# Binder substitutions against an HTH asnC-type domain-containing protein

The target is an HTH asnC-type domain-containing protein.

Target sequence: MPDEQMANSGGQPATAAGPPPTASAPPSPAARPLDTIDRSILRMLQTDGRASIRSVADRVHVSRANAYARINRLIEDGVIRGFSALIDQERAGQGASAYITLKIVQNSWRTVRKQLTALPGATHIALVSGDFDVLLLVHTKDNRELRELVLTRIQSIPEVLSTRTLLVFEETDLGPEEE

Starting minibinder sequence: QEESEKEEKEDELQYGHRQLYIQLKRSKGGEGKKAKRKILKKIDKLFRKYLDSDDEDEEEELLEEIEELFKEFYEQ

This is the structural model for those sequences.
């Protein structure tokens, strides 16, 4: 699989903005840098979100109370956004998938994102650099439903200038690195 | 056997607190959200104290207090 540009492969947003008191939007830099213990906890929880506090504490060599406090802080700071099942989309009845590239009207990302977020079957959305503006991944029941989603929902968005659909023939989900 | 039951209860309370906290962060603002958040923060502090405790009587008292806070949360 070809690497995207280095910025994507290094992929964590490192937005450590200073804390200006902005009135319009909360600038949310990562409030605290993650240390090695935090990173190990994140890896464990990505692999097993139901890992007990006892096993987390033992693995990373801190007290149970410290492990618990770190997990809660990671949730409070938004580093952990939640816990969910990993789903095989095809076995769940979503046998068609596609990457859809979109060109959109300049400065319309927020408007388009809202509409794309509401699409049934949309599983990932990215604002990107390059020849198009947005990359969208969708999973639908079949190719008929996929075509309908593109023609009636995505292409009807006024700020969407063009789309290209890249049908996915095979995909592999890469899990978090274990130990 | 009692150790295994204590560990299961501990895990149940931990998961319950974690899930409610995430759920509350995701919810729209509304009446009672501040009160619910305050209750969850109390549970957090008590559970940390429970995990640090070496005294079985203190641990039992803390678990009872935590359970009452869960009931209070659901009454909001």
């Amino acid at each position: 699989m070809p690497d995207e540009q280095m910025a994507n492969s290094g992929g964590q947003p490192a937005t450590a903005a200073g804390p200006p008191p902005t009135a319009s939007a909360p600038p949310s830099p990562a409030a605290r840098p993650l240390d090695t213990i935090d990173r190990s906890i994140l890896r464990m929880l990505q692999t097993d979100g139901r890992a007990s506090i006892r096993s987390v504490a033992d693995r990373v060599h801190v007290s149970r109370a410290n492990a618990y406090a770190r997990i809660n802080r990671l949730i409070e700071d938004g580093v952990i956004r939640g816990f969910s099942a990993l789903i095989d989309q095809e076995r769940a009845g979503q046998g068609a998938s596609a990457y859809i590239t979109l060109k959109i009207v300049q400065n319309s990302w927020r408007t388009v994102r809202k509409q794309l977020t509401a699409l049934p079957g949309a599983t990932h959305i990215a604002l990107v650099s390059g020849d198009f503006d947005v990359l969208l991944l969708v999973h639908t029941k079949d190719n008929r439903e996929l075509r309908e989603l593109v023609l009636t929902r995505i292409q009807s968005i006024p700020e969407v200038l063009s789309t290209r659909t890249l049908l996915v023939f095979e995909e592999t989900d890469l899990g978090p690195e274990e130990e | 056997q009692e150790e295994s039951e204590k560990e299961e209860k501990e895990d149940e309370l931990q998961y319950g607190h974690r899930q409610l906290y995430i759920q509350l962060k995701r919810s729209k603002g509304g009446e009672g959200k501040k009160a619910k958040r305050k209750i969850l923060k109390k549970i957090d502090k008590l559970f940390r104290k429970y995990l640090d405790s070496d005294d079985e009587d203190e641990e039992e008292e803390l678990l009872e207090e935590i359970e009452e806070l869960f009931k209070e949360f659901y009454e909001q």

All structures and changes in binding described here are computed predictions, not measurements.

## Design 1: E10D

E10D, in the binder's first helix, weakens predicted binding relative to the starting design. The original glutamate forms salt bridges with target R54 and R64. Aspartate keeps the charge but is a methylene shorter, so it may struggle to reach these arginines, although the variant cannot be placed reliably enough to tell. The starting design remains the running best.

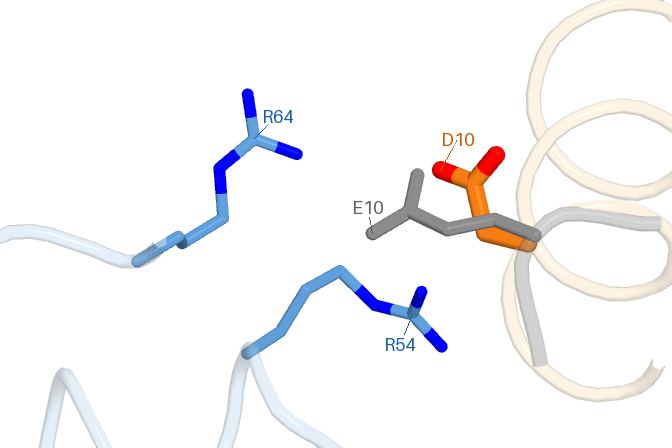
E10D laid onto the earlier design's pose, with the old side chain in gray, the new one in orange and target R54 and R64 in blue. Only one of the repeated predictions is pictured each time, with dashes for its possible hydrogen bonds; the text goes by what most predictions agree on, which may be fewer bonds.

## Design 2: R48Y

With R48Y in the second helix, predicted binding is about the same. The arginine rests against target Y68 and A69, and tyrosine extends that contact to A65. The pose shifts, and binder D44 gains a hydrogen bond to target Y68. These additions bring no clear benefit, and the substitution is not carried forward.

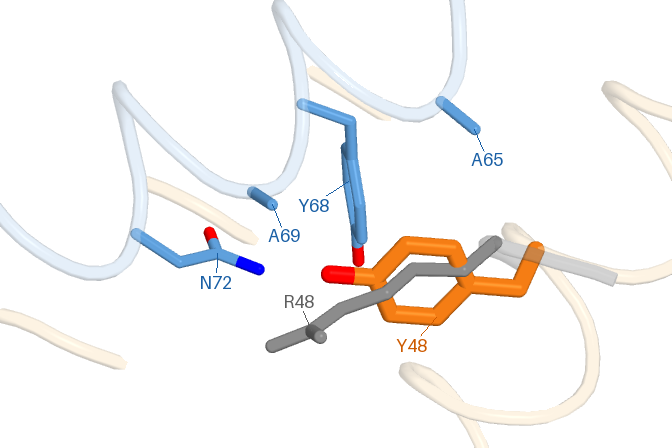
R48Y beside target A65, Y68, A69 and N72.

## Design 3: L51K

The calculation strongly disfavors L51K, in the second helix. Leucine lies against target R64, A65 and Y68, and its backbone hydrogen-bonds to that arginine. The variant has no dependable pose, but a likely problem is that it replaces a branched nonpolar group with a positive charge near target R64. Leucine stays.

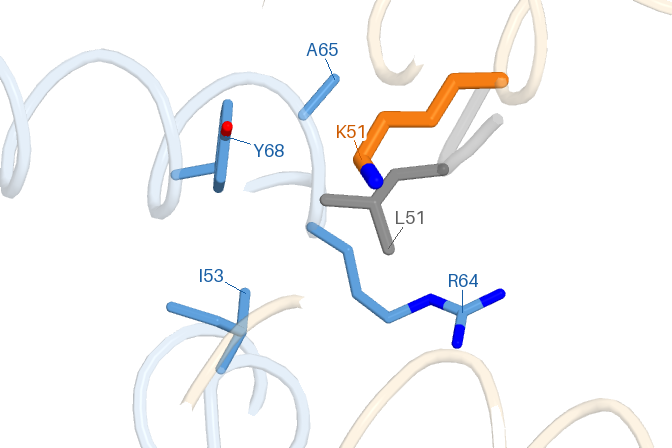
L51K among target I53, R64, A65 and Y68.

## Design 4: H17N

H17N, in the first helix, makes the design more likely to bind, by the model. Histidine hydrogen-bonds to target Y68, whereas the smaller asparagine bonds to target N72, and the pose shifts. Binder Y15 now touches target G49, while binder R18 gains contact with target I71 and a hydrogen bond to the backbone of target A51.

In exchange, binder Y21 loses its hydrogen bond to target E76, and binder K25 and R48 lose contact with target I75 and A69, respectively. The benefit may come as much from this reseating as from the amide itself. This design becomes the running best.

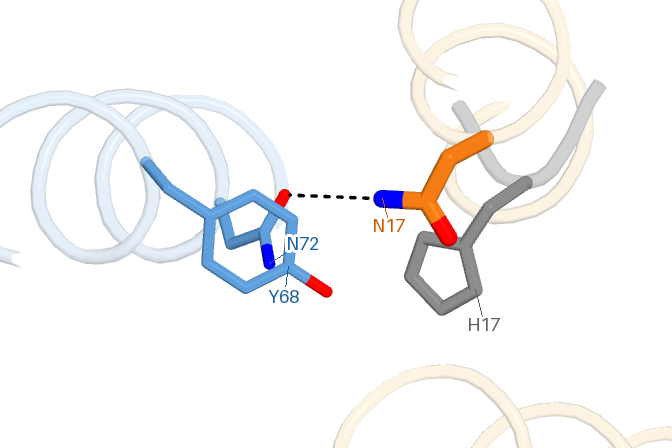
H17N with target Y68 and N72.

## Design 5: I22V

Predicted binding is much weaker when I22V is added to the first helix. Isoleucine covers a largely nonpolar patch formed by target I75, G82 and F83. Valine is a carbon smaller and may cover too little of it in this version of the binder, but its contacts are uncertain because the model settles on no trustworthy arrangement. Isoleucine is kept.

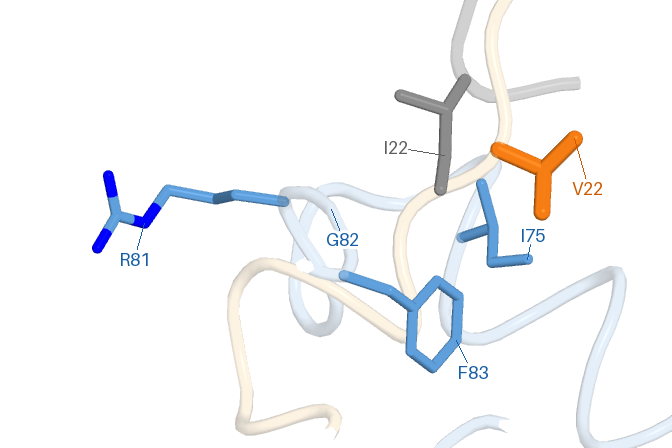
I22V laid onto the earlier design's pose, near target I75, R81, G82 and F83.

## Design 6: D11Y

The first-helix substitution D11Y is strongly disfavored by the calculation. In the running best, this aspartate forms a salt bridge with target R54. Tyrosine removes the negative charge and adds a large ring, either of which could be responsible; without a reliable pose, they cannot be separated. The substitution is dropped.

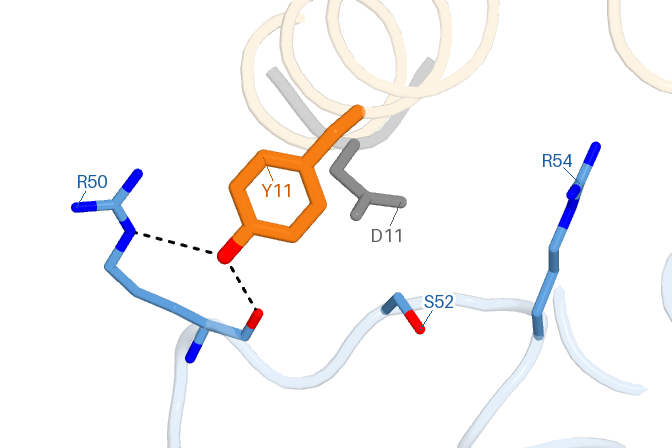
D11Y next to target R50, S52 and R54.

## Design 7: E7S

E7S, early in the first helix, gives weaker predicted binding. Glutamate lies along target R54, and serine replaces that contact with a hydrogen bond to the same residue. A short, neutral side chain appears to be a poorer partner for this arginine than a long, acidic one. The running best keeps E7.

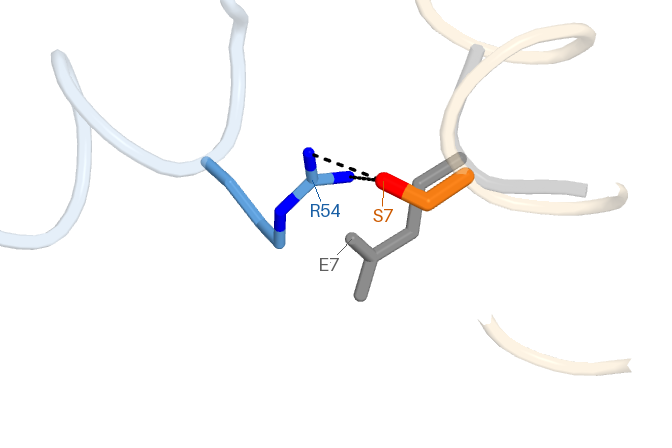
E7S and target R54.

## Design 8: D44T

By the model, the binder is less likely to bind with D44T in its second helix. Aspartate hydrogen-bonds to target Y68 and N72, while threonine only rests against the tyrosine. Binder Y15 also loses its contact with target G49. The lost polar interactions plausibly outweigh the new packing, and aspartate is retained.

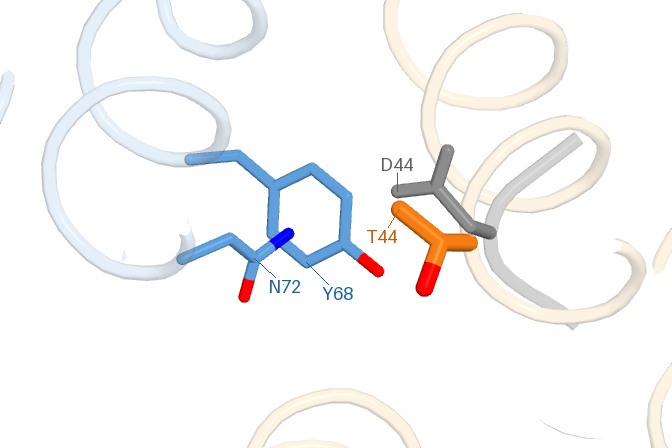
D44T with target Y68 and N72.

## Design 9: K25S

K25S, late in the first helix, sharply weakens predicted binding. Lysine donates a hydrogen bond to the backbone of target E76, across a distance that serine is probably too short to span. The variant's placement is too uncertain to show whether that explains so large a change. Lysine stays.

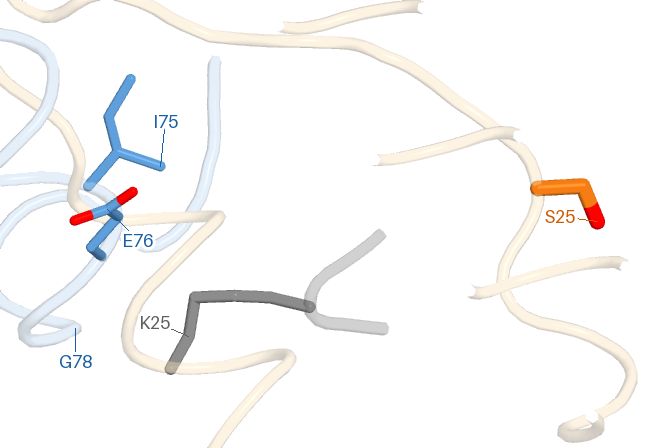
K25S laid onto the earlier design's pose, with target I75, E76 and G78.

## Design 10: F47Q

With F47Q in the second helix, the model finds binding far less likely. Phenylalanine sits against target Y68, which binder L51 also contacts. No credible pose emerges for the variant, but a flexible, polar amide is presumably a poor replacement for an aromatic face beside that ring. The running best is unchanged.

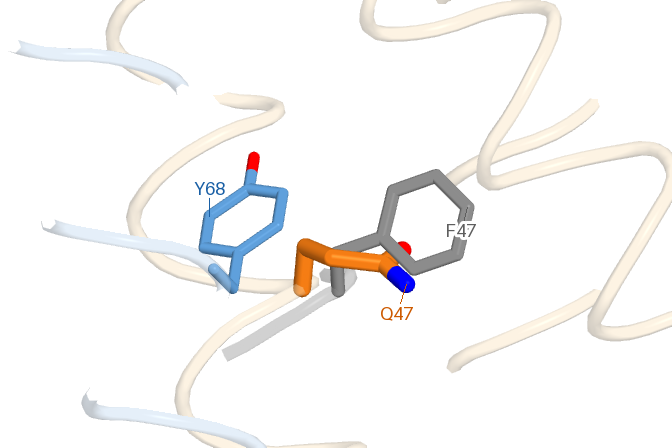
F47Q beside target Y68.

## Design 11: D44N

The calculation disfavors D44N, in the second helix. Asparagine preserves the hydrogen bond to target Y68 but loses the one to target N72. Elsewhere, binder K25 gains contact with target I75, and binder Y15 loses contact with target G49. Since both threonine and the similarly shaped asparagine fall short, the carboxylate itself seems to matter here. D44 is kept.

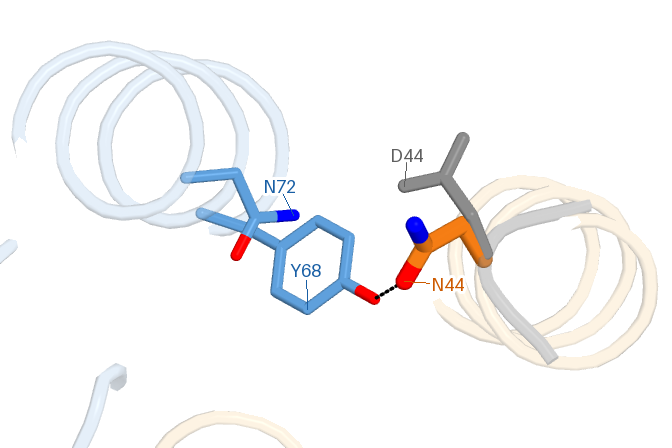
D44N near target Y68 and N72.

## Design 12: E7F

Predicted binding becomes far weaker with E7F in the first helix. Glutamate contacts target R54, while the phenylalanine variant cannot be positioned with confidence. Both serine and phenylalanine remove an acid near that arginine, and the larger penalty here may reflect the added difficulty of fitting a rigid ring. Glutamate remains.

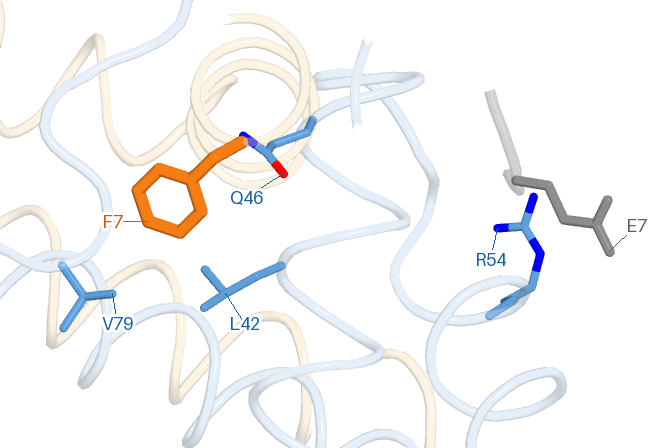
E7F laid onto the earlier design's pose, with target L42, Q46, R54 and V79.

## Design 13: E10D with N17 present

E10D, now made in the design carrying H17N, is strongly disfavored by the calculation. Glutamate still forms salt bridges with target R54 and R64, and the aspartate variant again lacks a reliable pose. The two results suggest that reach matters in addition to charge at this first-helix position. E10 is retained.

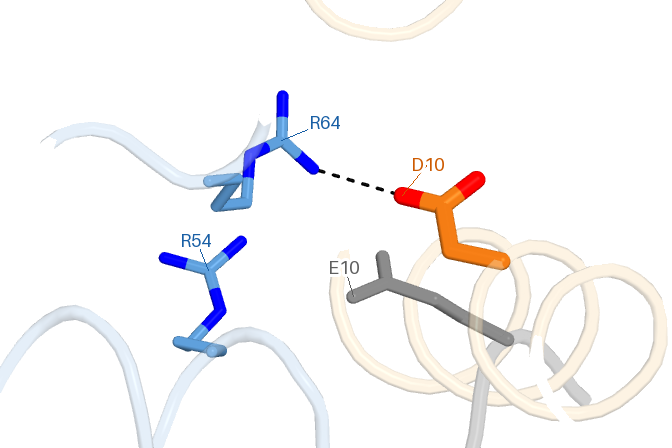
E10D with target R54 and R64.

## Design 14: Y15W

Y15W, in the first helix, strengthens predicted binding. Tyrosine lies against the target loop at G49 and R50. Tryptophan keeps those contacts and also reaches target F83, so its broader ring system probably helps by spanning neighboring loops. This design, carrying H17N and Y15W, becomes the running best.

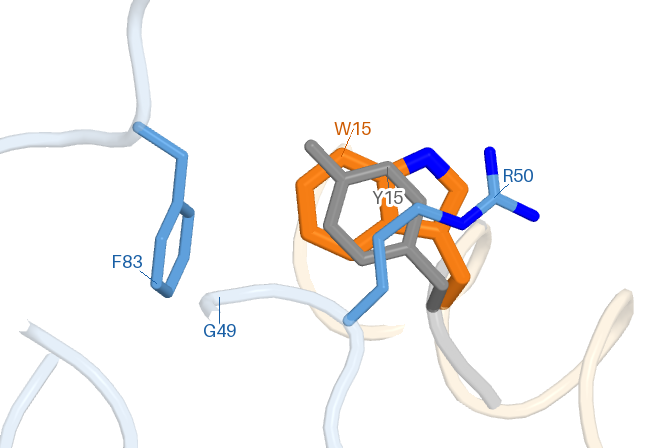
Y15W with target G49, R50 and F83.

## Design 15: I22V with W15 present

In the new running best, I22V is neither favored nor disfavored by the calculation. Valine keeps the contacts with target G82 and F83 but loses target I75. Meanwhile, binder N17 gains a hydrogen bond to target Y68, and binder Y21 touches target E76.

Only Y15W distinguishes this from the earlier I22V design, whose predicted binding is much weaker than its parent's. Tryptophan's contact with target F83 may make the patch less dependent on isoleucine. With no gain from valine, I22 stays.

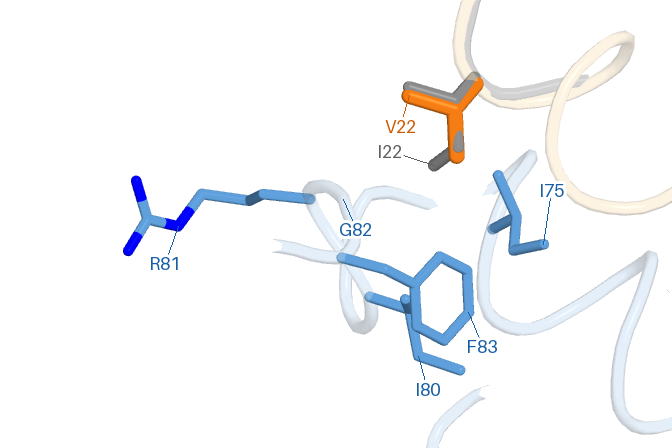
I22V among target I75, I80, R81, G82 and F83.

## Design 16: D11W

D11W, in the first helix, leaves the design far less likely to bind, by the model. The salt bridge to target R54 gives way to contacts with target R50 and S52, including a hydrogen bond to the R50 backbone. Binder Q14 gains contact with target S52 and a hydrogen bond to the backbone of target I53.

Binder E10 now lies against target R54 but loses its salt bridge to target R64, while binder E7 and W15 lose packing against target R54 and G49, respectively. As with D11Y, trading an acid for a bulky ring seems costly, here despite the new contacts. Aspartate is kept.

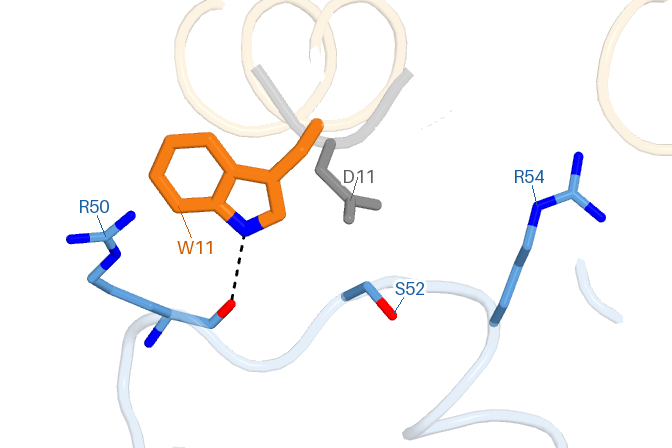
D11W beside target R50, S52 and R54.

## Design 17: R18V

The calculation heavily disfavors R18V, in the middle of the first helix. Arginine hydrogen-bonds to the backbones of target G49 and A51 while lying against target I71, I75 and F83. The variant's pose is unresolved, but valine has neither the length nor the side-chain donors for this double role, which probably explains the result. Arginine stays.

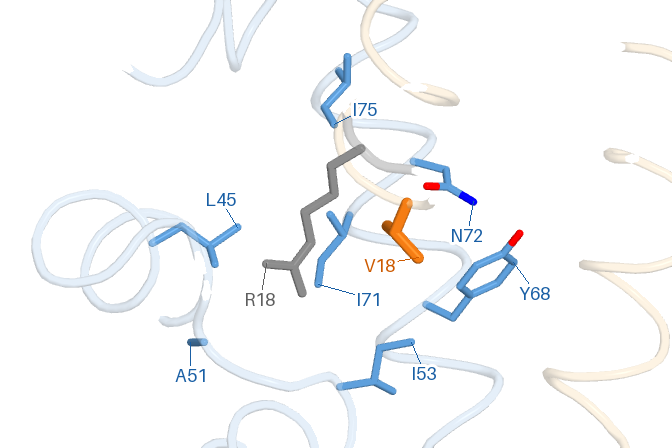
R18V laid onto the earlier design's pose, with target L45, A51, I53, Y68, I71, N72 and I75.

## Design 18: Y21L

Y21L, in the first helix, is favored by the calculation. Leucine touches target N72 and I75 just as tyrosine does, so its own contacts do not explain the gain. Elsewhere, binder Q14 and K25 gain packing against target Y68 and E76, respectively, and binder E10 loses its salt bridge to target R54. The smaller side chain may let the helix settle differently. The substitution joins the running best.

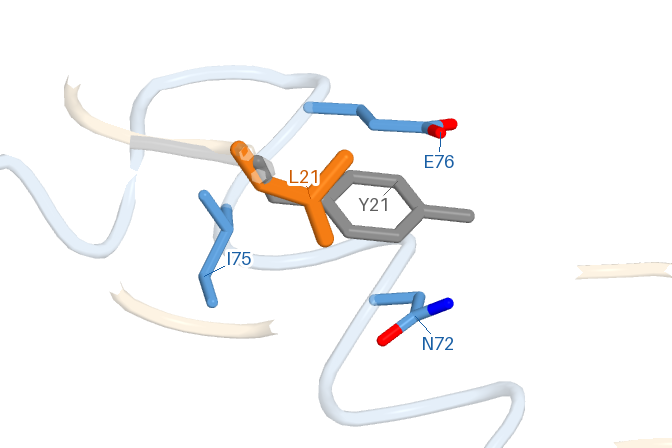
Y21L with target N72, I75 and E76.

## H17N, Y15W and Y21L together

The best design overall is design 18, which carries H17N, Y15W and Y21L. Its predicted binding is far stronger than that of the starting design, and its interface is modelled with confidence.

Final sequence: QEESEKEEKEDELQWGNRQLLIQLKRSKGGEGKKAKRKILKKIDKLFRKYLDSDDEDEEEELLEEIEELFKEFYEQ

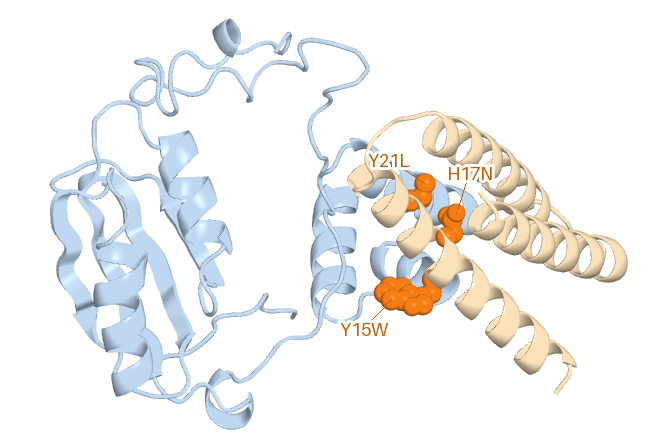
The whole final complex, with the target in pale blue, the binder in pale orange and the side chains that differ from the start as orange spheres.

## What the predictions favor against this target

The binder's first helix carries most of the interface. At its center, the predictions favor R18, which combines hydrogen bonds to the target backbone with packing against target I71, I75 and F83. Around it, they prefer tryptophan at binder position 15, asparagine at 17 facing target N72, and leucine at 21. Position 22 suits a branched nonpolar residue, with valine tolerated only once W15 is present. Position 25 favors lysine, a long donor that reaches the backbone of target E76. Binder Q14 and R26 also contact the target but are untested.

Near target R54 and R64, the predictions favor the acidic binder residues E7, E10 and D11. The preference for E10 over aspartate comes from earlier designs, as its salt bridges are absent from the final model.

The second helix gathers around target Y68. Here the model prefers aspartate at binder position 44 and the nonpolar F47 and L51, while position 48 accepts arginine or tyrosine in the starting design.

The changes to avoid, by these predictions, are aromatic rings in place of binder E7 or D11, shorter side chains at 7, 10, 18 or 25, neutral replacements for D44, and polar or charged groups at 47 and 51.